# Minibinder replacements against a bacterial AB hydrolase-1 domain-containing protein

Target, a bacterial AB hydrolase-1 domain-containing protein: MILGLAYAATHSDGVRAVVTLGSGPISYEYLGVFVDNQSTRLWPSEIEIRDFWKDPAREAANFDRANFERLRAATSAYFYDRKKALQMAMELDPNDYNFRVPPAFIKAEGKYDIRPKLGTIAAPVLLLQGRQDLAGEANVCEAHSLIANSKLAFIDKCGHMPWLEQPEQTWKTVNDFLAHLPD

Starting binder: LSPFDDLPDPILISADPGPFETSEGLVFPTVLLGVTRDEDGRLRIRAETVGARMRPPVRSLVPFARHLR

Here is the predicted structure of the unmutated complex.
């Protein structure tokens, strides 16, 4: 969400359309929602694993493993369907991640806010979010209100990764949007 | 930062497989696809990632993007 919208805000004449699949925070103010919703959605056994790997000594001893095991333990917070979450958690590969490279916009600003830039987006935008996305509804609704040429679509029984959890509904919604773009 | 400046009028597909927490704060791995058709009608997809080389999200997005109009 964030990178695609930031690019479109500076390249409106060079972008045909933007599709966001799942929601990222448009400001620092929405980070707390993600953290809180993650904590409330995890099972006690998943919290135990996350807390085990949050220990500073364990992280210092093996930074990559500690962060990977925390990510794996948190996977259930990202899905509506727990079976799909557990299957994805089993398929995760620690070699696919770089935990030492924070997103430049978050690290550089600390209290980032892209909301002032959203009004400059002229390209058509589809904001697609799962109803059960841990991002919550307020963030994407504000993004929709700030982007004049935008549509907001929710997919039910769907978390943070709609292309993984509800692929057919996601595909239909995106294609319907693209089919109605001006020529 | 202009990873797609050489693509004519791309459709952007933006996905955030994160966030996840580190000792330095929250990290938002981001996947951005630029999708276009060249003059021969062939589909061109360029992918950029920040903070992750996550195979399942990136791998599933590319086949999904290939079915776009």
């Amino acid at each position: 969400m964030i990178l695609g919208l930031a690019y479109a805000a500076t390249h409106s004449d060079g972008v045909r359309a933007v599709v966001t699949l799942g929601s990222g925070p448009i400001s620092y103010e929405y980070l707390g929602v993600f953290v809180d919703n993650q904590s409330t959605r995890l099972w006690p056994s998943e919290i135990e694993i996350r807390d085990f790997w949050k220990d500073p000594a364990r992280e210092a001893a093996n930074f990559d493993r500690a962060n990977f095991e925390r990510l794996r333990a948190a996977t259930s917070a990202y899905f509506y369907d727990r079976k799909k979450a557990l299957q994805m958690a089993m398929e995760l590969d620690p070699n696919d991640y770089n935990f030492r490279v924070p997103p430049a916009f978050i690290k550089a600003e600390g209290k980032y806010d892209i909301r002032p830039k959203l009004g400059t987006i002229a390209a058509p935008v589809l904001l697609l979010q799962g109803r059960q996305d841990l991002a919550g509804e307020a963030n994407v609704c504000e993004a929709h209100s700030l982007i004049a040429n935008s549509k907001l679509a929710f997919i039910d029984k769907c978390g943070h990764m709609p292309w993984l959890e509800q692929p057919e509904q996601t595909w239909k919604t995106v294609n319907d949007f693209l089919a109605h773009l001006p020529d | 930062l202009s990873p797609f400046d050489d693509l004519p009028d791309p459709i952007l597909i933006s996905a955030d497989p994160g966030p996840f927490e580190t000792s330095e704060g929250l990290v938002f791995p981001t996947v951005l696809l630029g999708v276009t058709r060249d003059e021969d009608g062939r589909l061109r997809i360029r992918a950029e990632t920040v903070g992750a080389r996550m195979r399942p999200p990136v791998r599933s997005l590319v086949p999904f993007a290939r079915h776009l109009r």

All structures and binding outcomes here were predicted by computer, not measured.

## Mutant 1

The binder received p.Leu26Ala and p.Pro57Arg. Its strand residue Leu26 had rested against target Leu31 and Val35, while helical Pro57 only grazed target Trp163.

Computed binding went down. Arg57 reached target Met88 and Met161, but Ala26 kept little contact, and binder Glu21 lost its salt bridge to target Arg70. Alanine may have been too short to cover the hydrophobic patch.

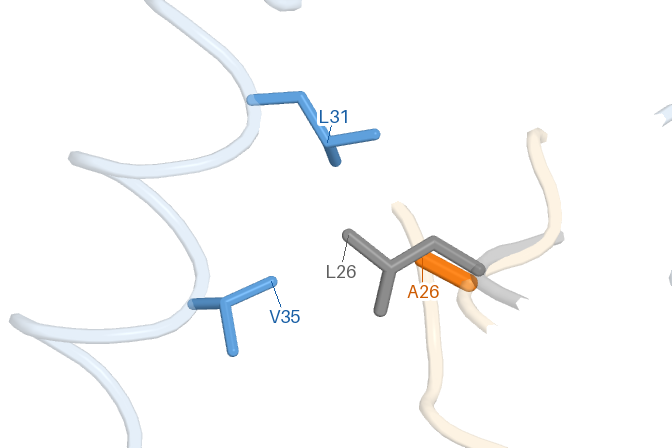
p.Leu26Ala beside target Leu31 and Val35, with the old side chain gray, the new one orange and target residues blue. Each close-up shows one of several predicted models, with close polar atoms joined by dashes; the text follows the consensus of the predictions, so the two can differ.

## Mutant 2

This mutant combined p.Phe4Lys, p.Arg53Lys and p.Leu61Met. In the binder, loop residue Phe4 had lain against target Tyr7, Arg53 had brushed the target's Asp96–Asn98 loop, and helical Leu61 had met target Trp163.

It was a poorer predicted binder. None of the new side chains held a steady contact, so the loss of packing on two target aromatic rings was a plausible cause.

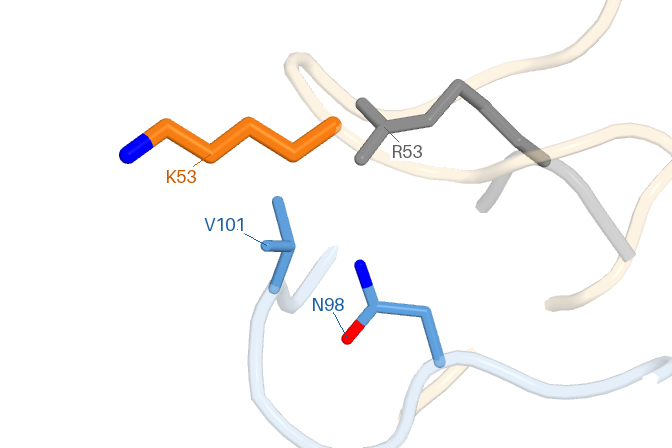
p.Arg53Lys near target Asn98 and Val101, with the old binder laid onto the new pose.

## Mutant 3

The replacements were p.Pro10Asp, p.Gly18Phe, p.Phe28Leu and p.Phe64Tyr. Binder loop residues Pro10 and Gly18 had made backbone hydrogen bonds to target Arg16 and His160, respectively. Phe28 had touched target Pro25, Leu31 and Ile106, and helical Phe64 target Leu21, Thr170 and Trp171.

The mutant came out far behind in the prediction, with no reliable placement on the target. A ring replacing glycine could have crowded the loop, but no single cause could be established.

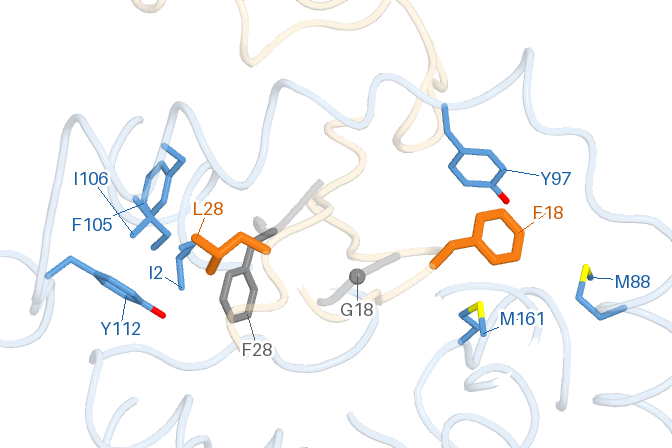
p.Phe28Leu and p.Gly18Phe among target residues including Ile106, Tyr112 and Met161.

## Mutant 4

Here p.Phe64Tyr accompanied p.Pro3Gln, p.Ala15Ile and p.Pro57Tyr. Binder Pro3 had touched target Tyr7, and Ala15, in the first strand, target Trp163. Pro57 had grazed that tryptophan, while Phe64 lay against target Leu21, Thr170 and Trp171.

Computed binding stayed about level. Ile15 added target Leu21, and Tyr57 packed against target Met88, Met161 and Trp163. However, Gln3 had no stable partner and Tyr64 retained only Trp171, so gains and losses may have cancelled. Tyr64 alone was therefore unlikely to explain mutant 3.

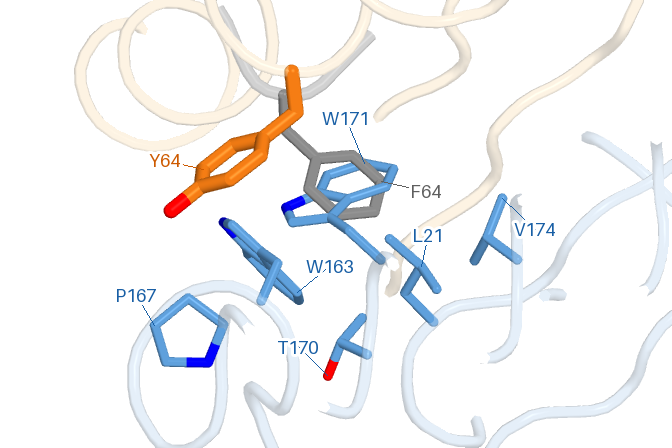
p.Phe64Tyr with target residues including Leu21, Thr170 and Trp171.

## Mutant 5

Both p.Ile11Met and p.Ile13Tyr fell in the binder's first strand, which paired with a target strand. Ile11 had contacted target Arg16 and Leu178, and Ile13 target Leu21.

This was a much poorer predicted binder, and its pose was uncertain. Branched isoleucine favors strands, so flexible methionine or bulky tyrosine may have disturbed the pairing.

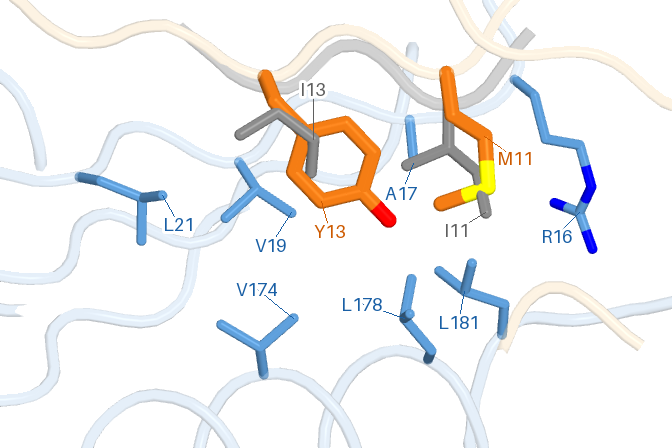
p.Ile11Met and p.Ile13Tyr near target Arg16, Leu21 and Leu178.

## Mutant 6

The binder took p.Asp16Asn and p.Pro19Ile. Its strand residue Asp16 had hydrogen-bonded to the backbone of target Met1 and Gly24, and through its own backbone to target His160. Loop residue Pro19 had nestled against target Phe34 and Tyr78.

The prediction put this mutant roughly even with the current lead. Asn16 kept the Met1 and His160 bonds, and Ile19 preserved proline's contacts. A negative charge at 16 and a proline ring at 19 both appeared dispensable.

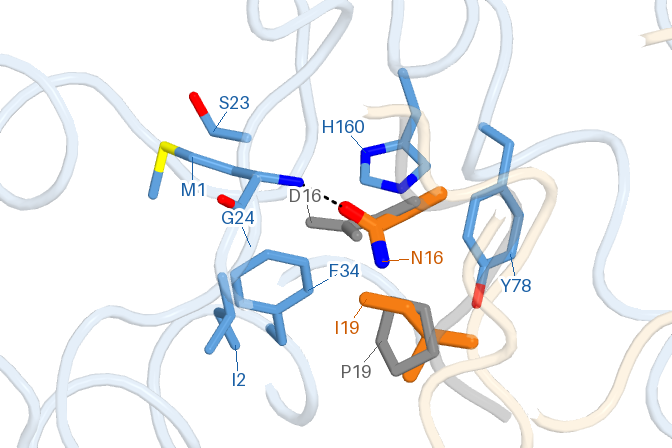
p.Asp16Asn and p.Pro19Ile with target Met1, Gly24, Phe34, Tyr78 and His160.

## Mutant 7

This mutant carried p.Leu1Ala, p.Ile11Lys, p.Ser14Leu and p.Phe20Tyr. Binder Leu1 had skimmed target His11, Ile11 had met target Arg16 and Leu178, and Phe20 target Leu71. Ser14, within the paired strand, had hydrogen-bonded to the backbone of target Met1 and Gly4.

Computed binding went down sharply, leaving no dependable pose. Leucine could not supply serine's side-chain hydrogen bonds and may have been too large, while Lys11 would have brought positive charge near target Arg16. Neither effect was tested alone.

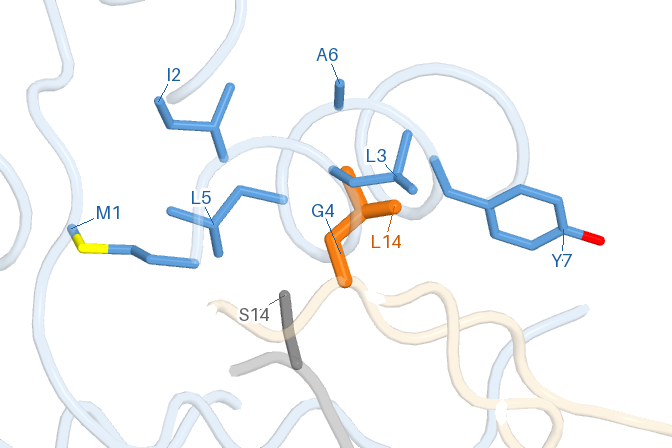
p.Ser14Leu beside target Met1 through Tyr7, with the mutant laid onto the earlier design's pose.

## Mutant 8

The replacements were p.Pro17Leu and p.Leu32Asn. Binder Pro17, just past the first strand, had made only glancing contact with target Tyr78 and His160. Strand residue Leu32 had packed against target Leu3 and Gly4.

The mutant came out ahead in the prediction and became the current lead. Leu17 settled against target Trp163, while Asn32 largely withdrew from the target. Leucine covering the indole ring was a plausible gain, although Asn32 may also have contributed.

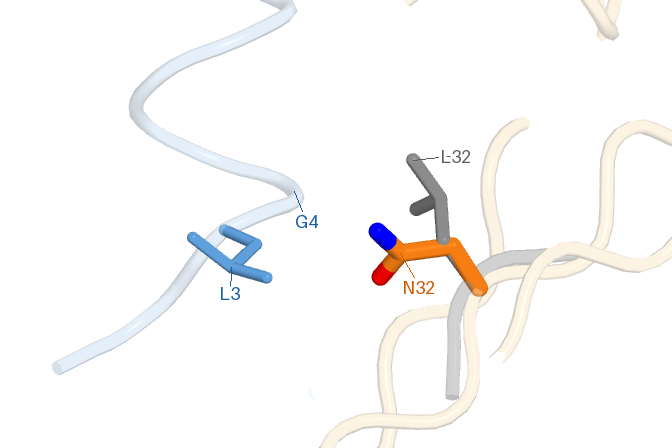
p.Leu32Asn beside target Leu3 and Gly4.

## Mutant 9

The current lead received p.Ala52Arg and p.Leu61Phe. Its loop residue Ala52 had scarcely reached target Asp96 and Asn98, and Leu61 had rested on target Trp163.

Computed binding went down. Arg52 packed against and hydrogen-bonded to target Tyr97, and Phe61 touched target Leu21 as well as Trp163. These additions did not explain the decline, though binder Phe64's loss of target Thr170 suggested a shifted helix.

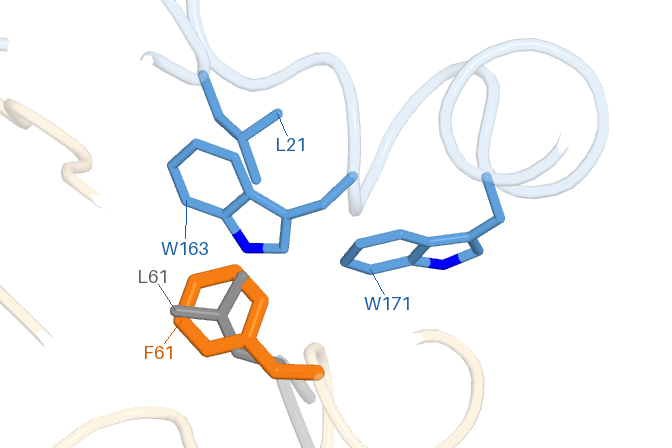
p.Leu61Phe with target Leu21, Trp163 and Trp171.

## Mutant 10

Three binder strand positions changed through p.Phe20Trp, p.Thr22His and p.Thr30Ile. Phe20 had contacted target Leu71, Thr22 target Phe63 and Asn67, and Thr30 target Leu3.

The result was a far poorer predicted binder that could not be placed with confidence. Larger rings at 20 and 22 may have crowded the target helix. Mutant 7 had also enlarged Phe20, but likewise alongside other replacements.

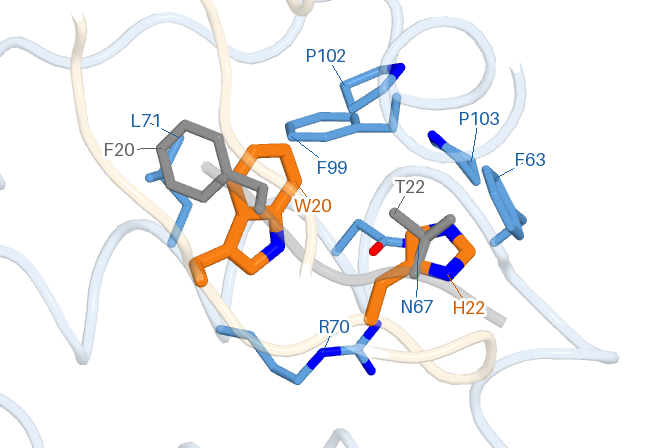
p.Phe20Trp and p.Thr22His near target Phe63, Asn67, Arg70 and Leu71.

## Mutant 11

This mutant paired p.Asp9Phe with p.His67Asn. Binder loop residue Asp9 had leaned on target Arg16, and helical His67 had lightly touched target Asn175.

Computed binding was essentially unchanged. Phe9 spread across target Gly14, Val15 and Arg16, and the backbone of Asn67 bonded to target Trp171. Binder Pro19 meanwhile lost target Pro25 and Leu31, perhaps offsetting those gains.

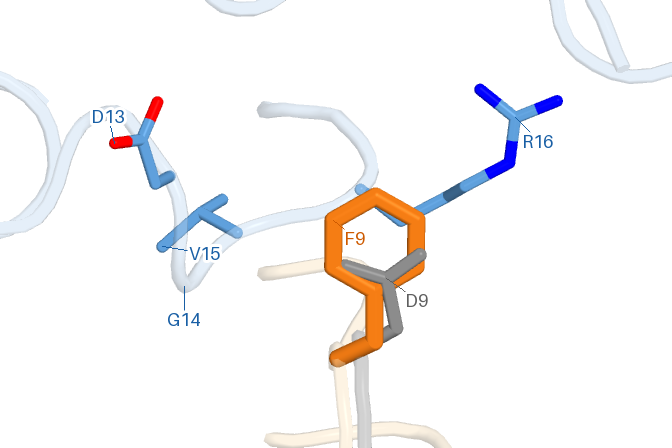
p.Asp9Phe beside target Asp13 through Arg16.

## Mutant 12

Two binder loops changed, through p.Glu24Asp and p.Ala52Leu. Glu24 had touched target Phe63 and formed a salt bridge with target Arg100, while Ala52 had hardly engaged target Asp96 and Asn98.

The mutant was neither clearly ahead nor behind in the prediction. Leu52 packed against target Tyr97. Asp24 kept Phe63 but lost the salt bridge, probably because it was shorter, which may have masked a benefit from leucine.

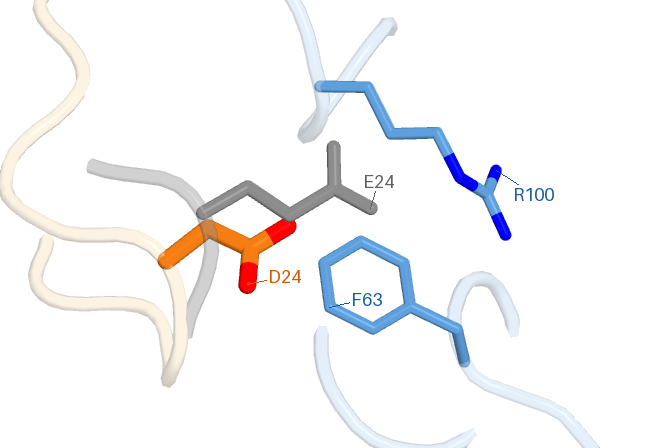
p.Glu24Asp with target Phe63 and Arg100.

## Mutant 13

Here p.Ala52Leu joined p.Asp16Glu, p.Pro56Lys and p.Pro57Phe. Binder Asp16 had contacted target Ser23, Gly24 and His160, and Ala52 had only skirted the target's Asp96 loop. In the binder helix, Pro56 had touched target Asp96 and Pro57 had grazed target Trp163.

This better predicted binder became the current lead. Glu16 added a backbone hydrogen bond with target Leu21, Leu52 again met target Tyr97, Lys56 bonded to the backbone of target Glu91, and Phe57 packed on target Met88. Broader hydrophobic coverage and a lysine near acidic target residues may have helped together. Arg57 and Tyr57 had also reached Met88 without an overall gain, so that contact was no guarantee.

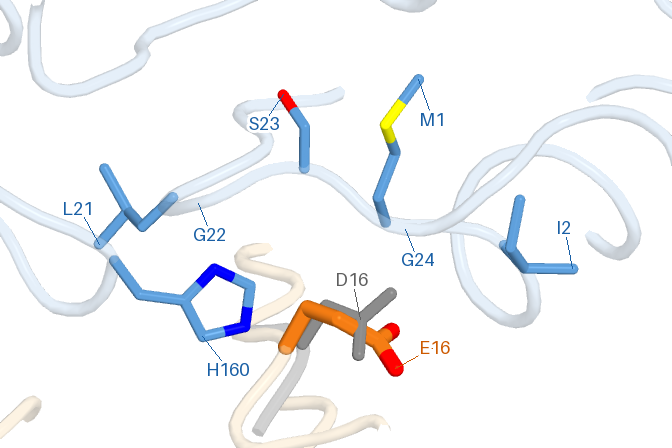
p.Asp16Glu among target residues including Leu21, Ser23, Gly24 and His160.

## Mutant 14

The replacements were p.Met54Ser, p.His67Arg and p.Arg69Ser. In the current lead, loop residue Met54 had touched target Asp96, His67 had rested against target Trp171 and Asn175, and terminal Arg69 had brushed target Arg16.

Computed binding went up, and this mutant became the current lead. Ser54 hydrogen-bonded to target Asp96, and Ser69 to target Asn175. Arg67 stayed on Trp171 and formed a salt bridge with target Glu168. Better matching of polar groups probably helped, although the three contributions could not be separated.

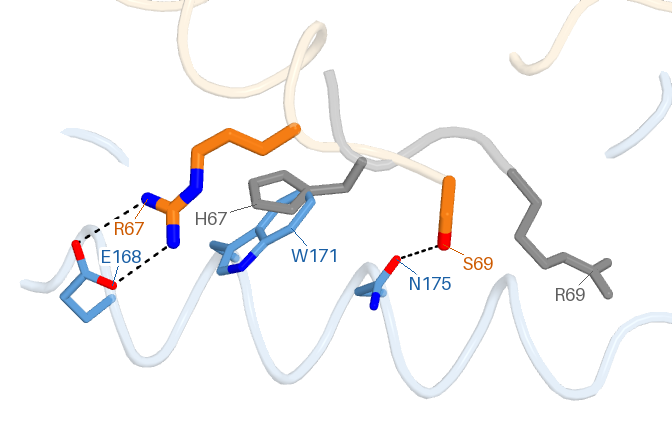
p.His67Arg and p.Arg69Ser with target Glu168, Trp171 and Asn175, the old binder laid onto the new pose.

## Mutant 15

The binder's loops received p.Pro19Arg and p.Phe28Pro. Pro19 had packed against target Pro25, Leu31 and Phe34, and Phe28 against target Ile2, Pro103 and Tyr112.

The mutant fell behind in the prediction. Arg19 kept the backbone bond to target Tyr78 but lost Leu31, and Pro28 exchanged phenylalanine's partners for target Phe105. Removing the aromatic ring or introducing charge into a nonpolar patch could each have been costly.

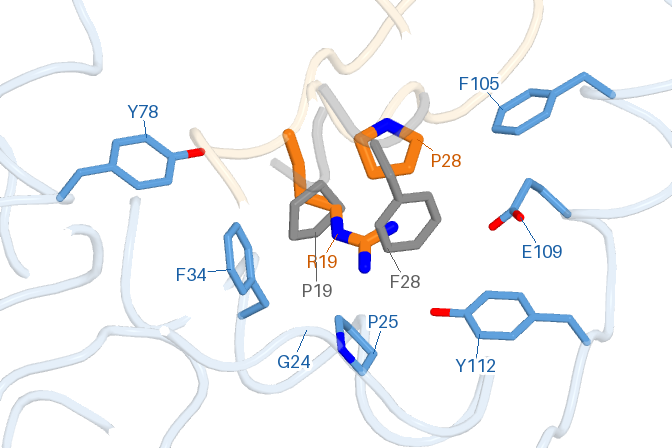
p.Pro19Arg and p.Phe28Pro with target Pro25, Phe34, Tyr78, Phe105 and Tyr112.

## The final design

The best design was mutant 14, which also carried the replacements from mutants 8 and 13. It was a far better predicted binder than the starting design, with a confidently modelled interface.

Final sequence: LSPFDDLPDPILISAELGPFETSEGLVFPTVNLGVTRDEDGRLRIRAETVGLRSRKFVRSLVPFARRLS

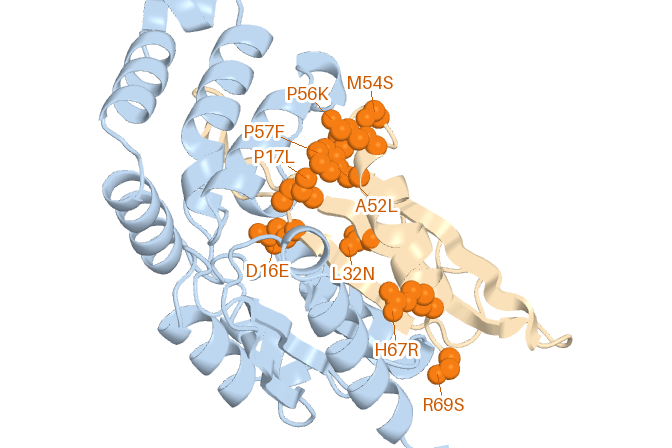
The final complex, with the target pale blue, the binder pale orange and side chains differing from the start as orange spheres.

## What the target wants

The predictions favored preserving backbone pairing between binder residues 10–16 and target Arg16–Leu21, with isoleucine at binder positions 11 and 13 and a small hydrogen-bonding serine at 14.

They also favored nonpolar binder side chains: leucines at 17 and 61 on target Trp163, proline or isoleucine at 19 near target Phe34, leucine at 26 on target Leu31, and phenylalanines at 20 and 28 against target Leu71 and Tyr112, respectively. Binder Leu52 and Phe57 covered target Tyr97 and Met88.

The favored polar partners were binder Ser54 and Lys56 for target Asp96, Arg67 for target Glu168, and Ser69 for target Asn175.

Replacing binder Ile11, Phe28 or Leu61, or enlarging Ser14, Gly18 or Phe20, always accompanied poorer computed binding and looked best avoided. Every mutant combined replacements, so these preferences remained inferences.